Client: I have an antibody Fv and its target, an HMA domain-containing protein, possibly just one domain of it. How does the starting design sit?

Target: MTSHRYEFRIAGHLAPSTREAFEGMTVRDAPPETVVRGTVVDDAHLHGVLALIQDLGLQVVAVQRVED

Starting design: VH: EVQLVESGGGLVQPGGSLRLSCATSGFIFRVFFMSWVRQPPGKALEWLGFIRSRADGYTTEYSASVKGRFSISRDNSQSILYLQMNTLRAEDSATYYCARSKFDLGPFTYWGQGTSVTVSS VL: DIVMTQSPSSLAVSAGEKVTMSCKSSQSLRYSDTDVYLLAWYQQKPGQSPKLLIYWASRRHSGVPDRFTGSGSGTDFTLTINGVQAEDLAVYYCKQNLNGVTFGGGTKLELK

This is the structural model for those sequences.
Amino acid sequence: MTSHRYEFRIAGHLAPSTREAFEGMTVRDAPPETVVRGTVVDDAHLHGVLALIQDLGLQVVAVQRVED
Amino acid sequence: EVQLVESGGGLVQPGGSLRLSCATSGFIFRVFFMSWVRQPPGKALEWLGFIRSRADGYTTEYSASVKGRFSISRDNSQSILYLQMNTLRAEDSATYYCARSKFDLGPFTYWGQGTSVTVSS
Amino acid sequence: DIVMTQSPSSLAVSAGEKVTMSCKSSQSLRYSDTDVYLLAWYQQKPGQSPKLLIYWASRRHSGVPDRFTGSGSGTDFTLTINGVQAEDLAVYYCKQNLNGVTFGGGTKLELK
């Protein structure tokens, strides 16, 4: 499995403590969304990020593999 | 501001027990792994174990050196990490740190200032 | 039981010089079939707790100066400081987290 960069588009604005939960990733405002971007090393890591988003009560708008 | 503050260190006799606490603030505690790491005076860092996040069911892992004697728990309502140390030995004398990480793949990104434990007869 | 070996145990250099220190593991630190190595570098200044510098062998943690560079693969890893400054006086530890967690013995950096 090869690592890839992923972009997670999340509905709404994330408070500072919620943004902190995405450690190791970049988090930027893109109203009406927040964009979380970073390296995902395999499927287990991808599922881990999605589980994090769900645990935080956030809504995923889109998930895309991206190039930097 | 992310903060980790250890407490509960002190002097204890061999064979004794001690519970360390790590009070946390400034982040959503339940979504992080938490580790304990110790450092004997003048020596290298030694990882003791961690407790996983809510998504992973708060499961624990321990180093072979402390498995069976130490246990890690967390109070997620108060955002406190614990280390219960039993059957203490002189070689357990060290500064004890708590540290935060993300997933099994992540590094230890924040560390507390440490609390000192001395096991001496 | 992955053994981490750091060398040298200590070194002294002049400010502005390039410093290289080694960390070797007893087993490959490659995560699964990926190109990721679960190796991190920490800096510990006298009387302070450790601070993260580098993770996944070469990724610089946020806020870490560009003079710190991590490299290597497999079992052989290097931390390089390009243009050492006085504030870099510390012990440097490597750490694996592929199977459990193990730290190296440390490399102490001193300025002449």

Consultant: Every structure and verdict here is a computer prediction, with no experiment behind it. H: and L: mark the binder's heavy and light chains, numbered sequentially, and unprefixed residues are the target's.

The heavy chain lies against two helices. Along one, H:I28 meets S17 and H:F32 meets A21, while H:R100 forms salt bridges with E20 and nearby E23. Along the other, H:F103 covers H45, G48 and V49, H:V31 and H:K102 touch L52, and H:R30 and H:R54 pair with D55. The light chain gathers around T39, V41 and D42.

Client: What does H:K102W do in CDR-H3?

Consultant: It is predicted to destabilize the complex severely. Lysine lay against L52, whereas tryptophan rests on E23. H:F103 loses G48 and V49, and H:L105 loses H45, though L:D33 gains a hydrogen bond to the M1 backbone. The bulky ring probably pushes the loop off the helix. The start remains the working design.

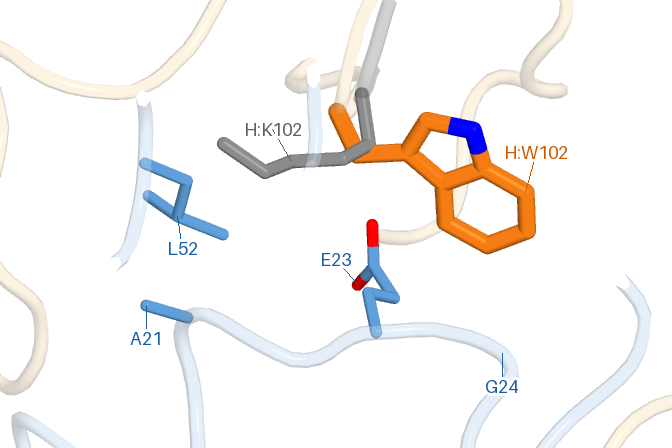
H:K102W near A21, E23, G24 and L52, with the old side chain gray, the new one orange and target residues blue. These views use one predicted model apiece and draw its polar contacts as dashes; the discussion ignores those that don't recur across predictions.

Client: And H:R100F, in the same loop?

Consultant: The calculation strongly disfavors it. Arginine bridged E20 and E23, and with phenylalanine the binder has no reliable placement. A neutral ring cannot pair with those carboxylates, which suggests the charge matters.

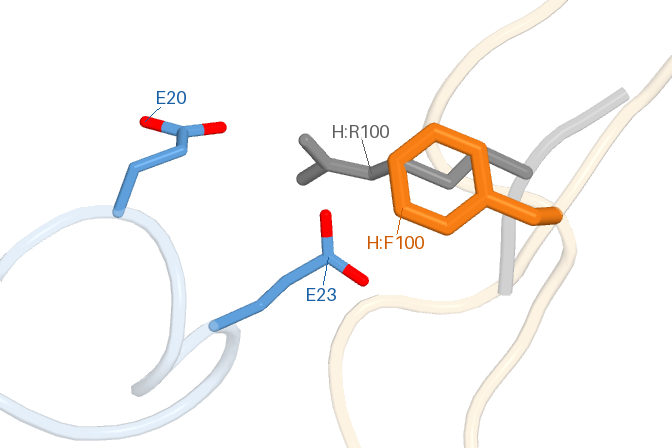
H:R100F laid onto the earlier pose, beside E20 and E23.

Client: How about L:V36G in CDR-L1?

Consultant: That is computed to be very unfavorable. Valine made a hydrophobic contact with V41, and the glycine variant's pose is uncertain. Removing the side chain plausibly both uncovers V41 and loosens the loop.

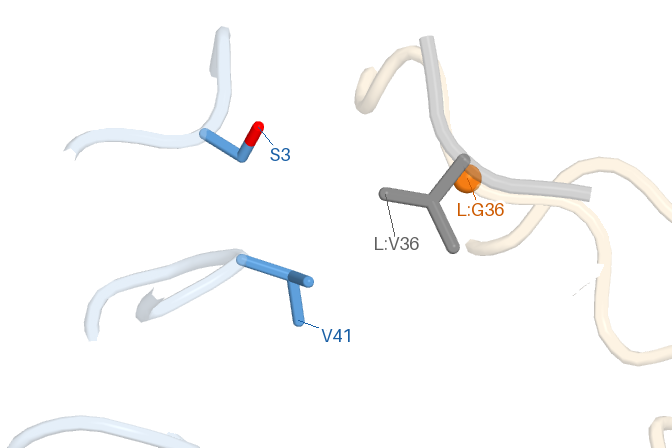
L:V36G with the target's S3 and V41.

Client: What happens with H:G106S?

Consultant: It is predicted to stabilize the complex, and it joins the working design. Neither residue keeps a steady hold on the target, and L:D35 loses its hydrogen bond to S3, so the contacts don't explain the gain. Serine might restrict the flexibility of CDR-H3.

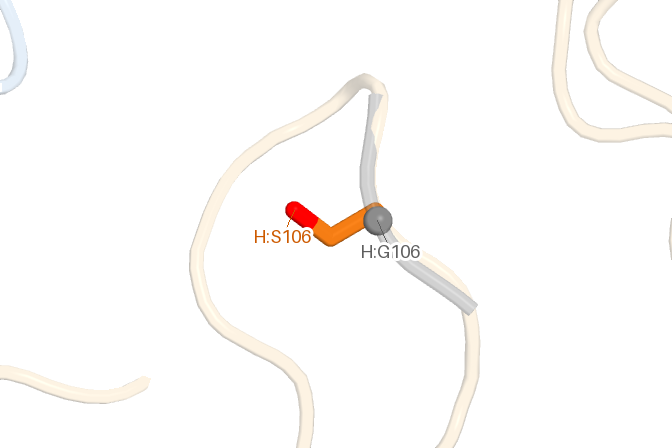
H:G106S, with no target residue near enough to draw.

Client: Suppose H:I28H, H:R100E and L:R59T go in together?

Consultant: The combination is predicted to be very harmful and is dropped. Previously H:I28 nestled against S17, T18 and L56, H:R100 paired with the glutamates, and L:R59 hydrogen-bonded to T39. Now no dependable pose emerges. Placing an acid beside E20 and E23 is a likely problem, but this round cannot separate the swaps.

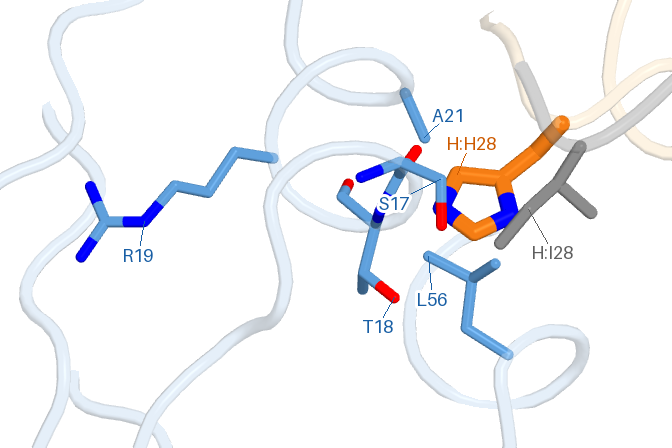
H:I28H laid onto the earlier pose, among S17, T18, R19, A21 and L56.

Client: Where does H:T109N in CDR-H3 come out?

Consultant: It is disfavored by the calculation, by a wide margin. Asparagine touches and hydrogen-bonds to E23 just as threonine did, while H:K102 slips off L52. That hardly accounts for so large a drop, though threonine's branched shape may help support the loop. Threonine stays.

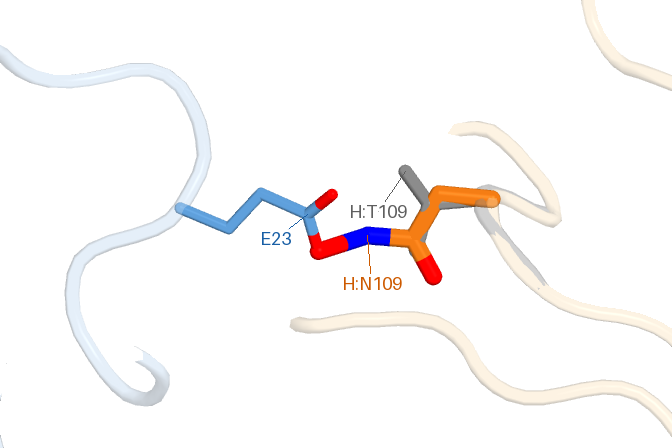
H:T109N beside the target's E23.

Client: What about the framework swap L:Y55V?

Consultant: It is computed to be unfavorable, though less drastically. Tyrosine only grazed G24, and valine makes no lasting contact. So little is lost directly that the ring may matter more as a support for neighboring loops. We keep it.

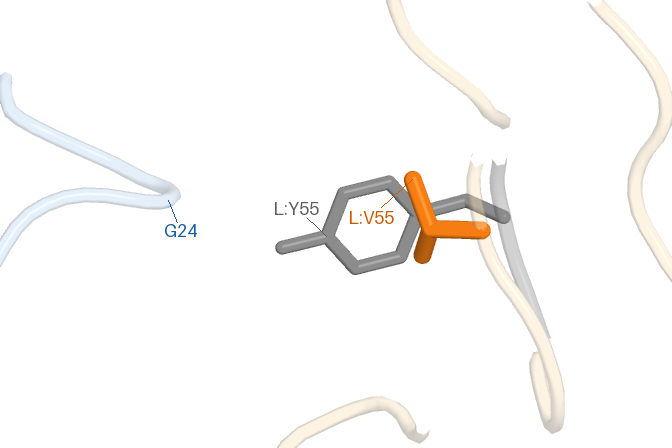
L:Y55V near the target's G24.

Client: And H:L105I, back in CDR-H3?

Consultant: The calculation favors it, so it enters the working design alongside H:G106S. Both leucine and isoleucine lean on H45. With the partner unchanged, I can only infer that branching closer to the backbone improves the fit or steadies the loop.

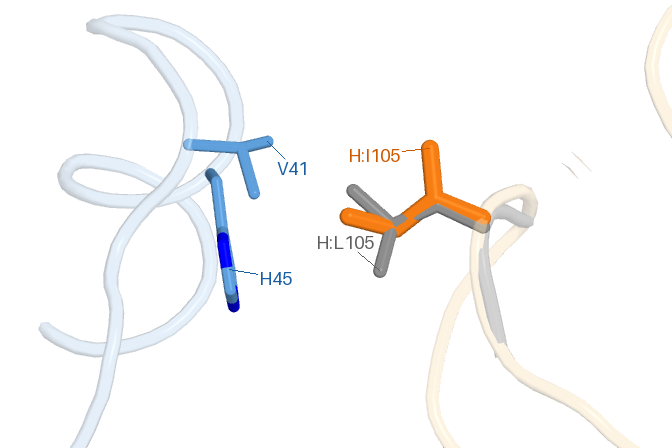
H:L105I with the target's V41 and H45.

Client: How does H:K102L fare?

Consultant: It is predicted to be harmless, with no clear gain, so lysine stays. In the working design, lysine touches E23 and L52 and hydrogen-bonds to the A21 backbone. Leucine keeps the packing without that bond, and H:R100 packs less against E20. Charge seems dispensable here, provided the side chain still reaches L52, as tryptophan did not.

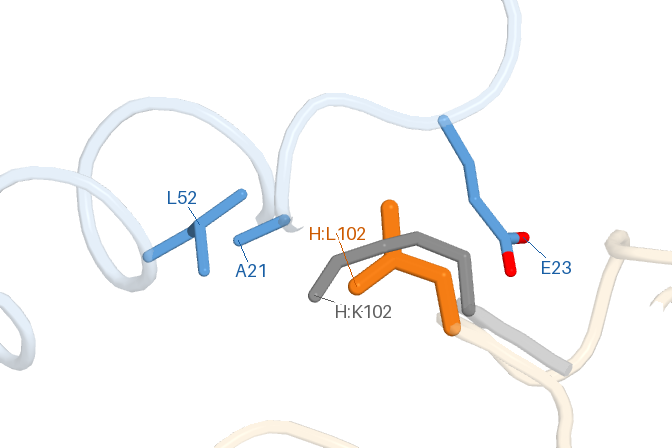
H:K102L among A21, E23 and L52.

Client: What is the prediction for H:I28S in CDR-H1?

Consultant: It is computed to be highly unfavorable and is set aside. Isoleucine filled the space by S17, T18 and L56, which serine merely brushes. H:R30 also loses its salt bridge to D55. A small polar residue probably leaves this patch underfilled and lets the loop shift.

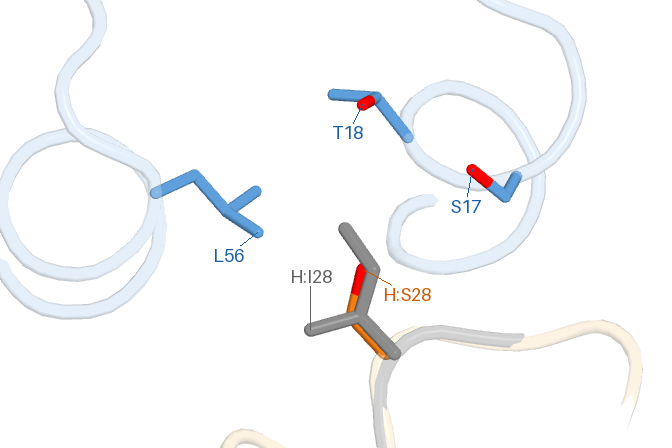
H:I28S facing S17, T18 and L56.

Client: And H:R100Y?

Consultant: It is predicted to destabilize the complex greatly. The salt bridges vanish, and tyrosine scarcely reaches E20. H:K102 trades its backbone hydrogen bond from A21 to E23, and L:H61 gains a bond to E23, but H:I28 leaves T18 and H:F32 leaves E23. As with phenylalanine, a ring appears no substitute for the positive charge, so arginine stays.

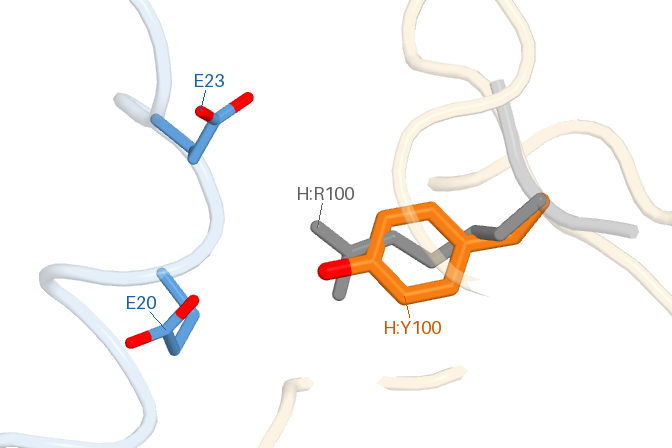
H:R100Y beside E20 and E23.

Client: What if H:F27Y, H:I28L and H:R100I are combined?

Consultant: The calculation heavily disfavors that set, and none of it is kept. H:F27 only skimmed E20, whereas tyrosine hydrogen-bonds to T18. Leucine keeps T18 and L56 but exchanges S17 for A21. Isoleucine makes no steady contact in arginine's place, and both H:F32 and H:T109 let go of E23. Losing arginine fits the earlier pattern, although the other swaps may contribute.

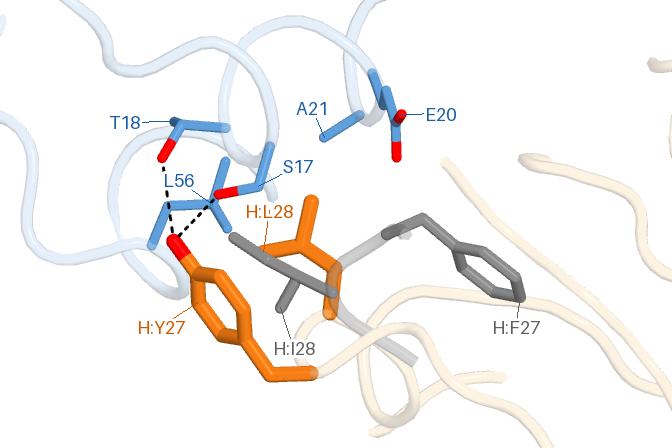
H:I28L and H:F27Y with S17, T18, E20, A21 and L56.

Client: How do H:K102H, H:T109K and L:V36W do together?

Consultant: They are predicted to be very harmful, leaving the working design as it is. The old residues engaged A21, E23, L52 and V41, but the variant cannot be placed with confidence. Tryptophan might crowd V41, or the CDR-H3 swaps might distort that loop. No single cause can be picked out.

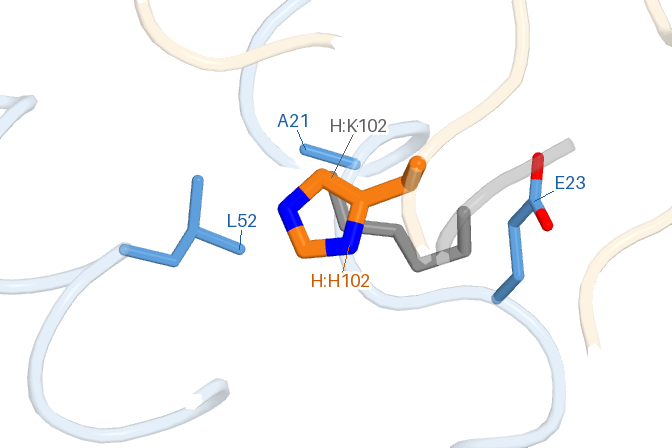
H:K102H near A21, E23 and L52.

Client: And H:F27M with H:K102L and L:V36I?

Consultant: This set is computed to be favorable, and all of it carries forward. Methionine skims E20 as phenylalanine did, and isoleucine keeps valine's contact with V41. Leucine again touches E23 and L52 without the bond to A21. H:F103 now reaches L52 too, while H:F32 loses E23 and H:R100 gives up packing on E20 but keeps its salt bridges. Better hydrophobic fit is plausible. Since H:K102L alone was neutral, the gain presumably involves the other swaps or their interplay.

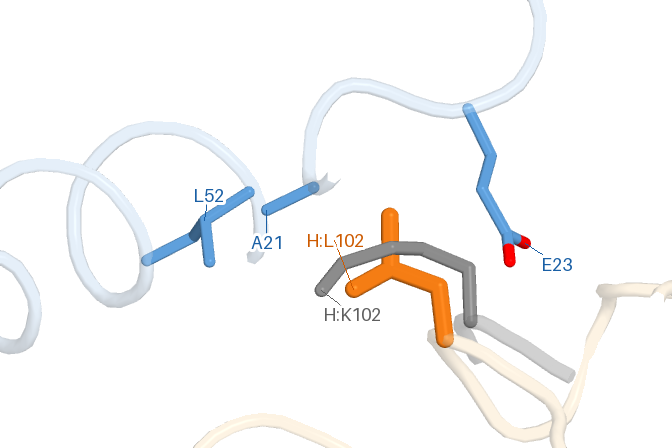
H:K102L with the target's A21, E23 and L52.

Client: What does H:F32L do in CDR-H1?

Consultant: It is predicted to destabilize the complex sharply, so phenylalanine stays. The ring rested on A21, while leucine has no stable contact, and H:I28 loses T18. Alanine's small side chain may need a broad, flat partner to reach it.

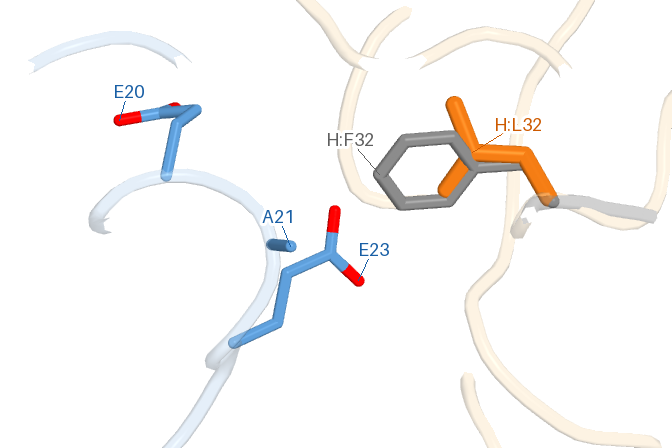
H:F32L near E20, A21 and E23.

Client: Which design comes out best overall?

Consultant: The one carrying H:F27M, H:K102L, H:L105I, H:G106S and L:V36I. The calculation favors it far above the start, and its predicted interface is confident.

Final design: VH: EVQLVESGGGLVQPGGSLRLSCATSGMIFRVFFMSWVRQPPGKALEWLGFIRSRADGYTTEYSASVKGRFSISRDNSQSILYLQMNTLRAEDSATYYCARSLFDISPFTYWGQGTSVTVSS VL: DIVMTQSPSSLAVSAGEKVTMSCKSSQSLRYSDTDIYLLAWYQQKPGQSPKLLIYWASRRHSGVPDRFTGSGSGTDFTLTINGVQAEDLAVYYCKQNLNGVTFGGGTKLELK

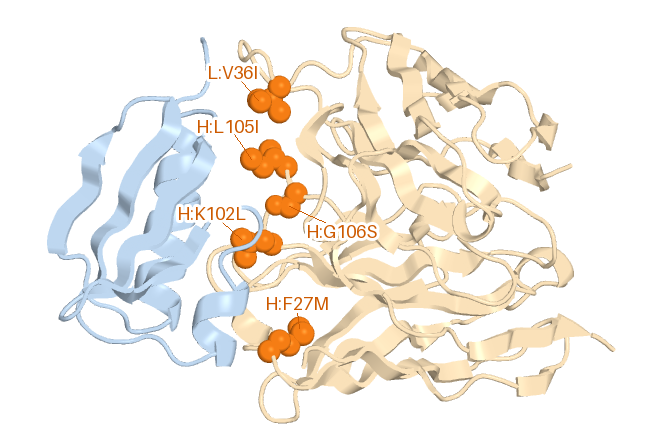
The final complex, with the target pale blue, the binder pale orange and side chains that differ from the start as orange spheres.

Client: So what does this target want from a binder?

Consultant: The predictions favor positive charge facing its acids and well-fitted hydrophobic groups around them. Keep H:R100 for E20 and E23, with H:T109 hydrogen-bonding to E23. H:I28 suits the patch at S17, T18 and L56, and aromatic H:F32 suits A21. Near L52, H:L102 or lysine fits, while H45 favors H:I105 and V41 accepts L:I36 or valine. Away from close contact, H:S106 and L:Y55 are preferred.

Other contacts persist but were never tested individually: H:R30 and H:R54 at D55, H:V31 and H:F103 along that helix, and L:Y31, L:W56 and L:R59 around T39, V41 and D42.

The predictions argue against removing the charge of H:R100, shrinking H:I28, H:F32 or L:V36, or putting tryptophan at H:102. Even asparagine at H:109 is disfavored, so preserving a hydrogen bond is not enough. The computed gains come from modest changes that leave the main contacts in place.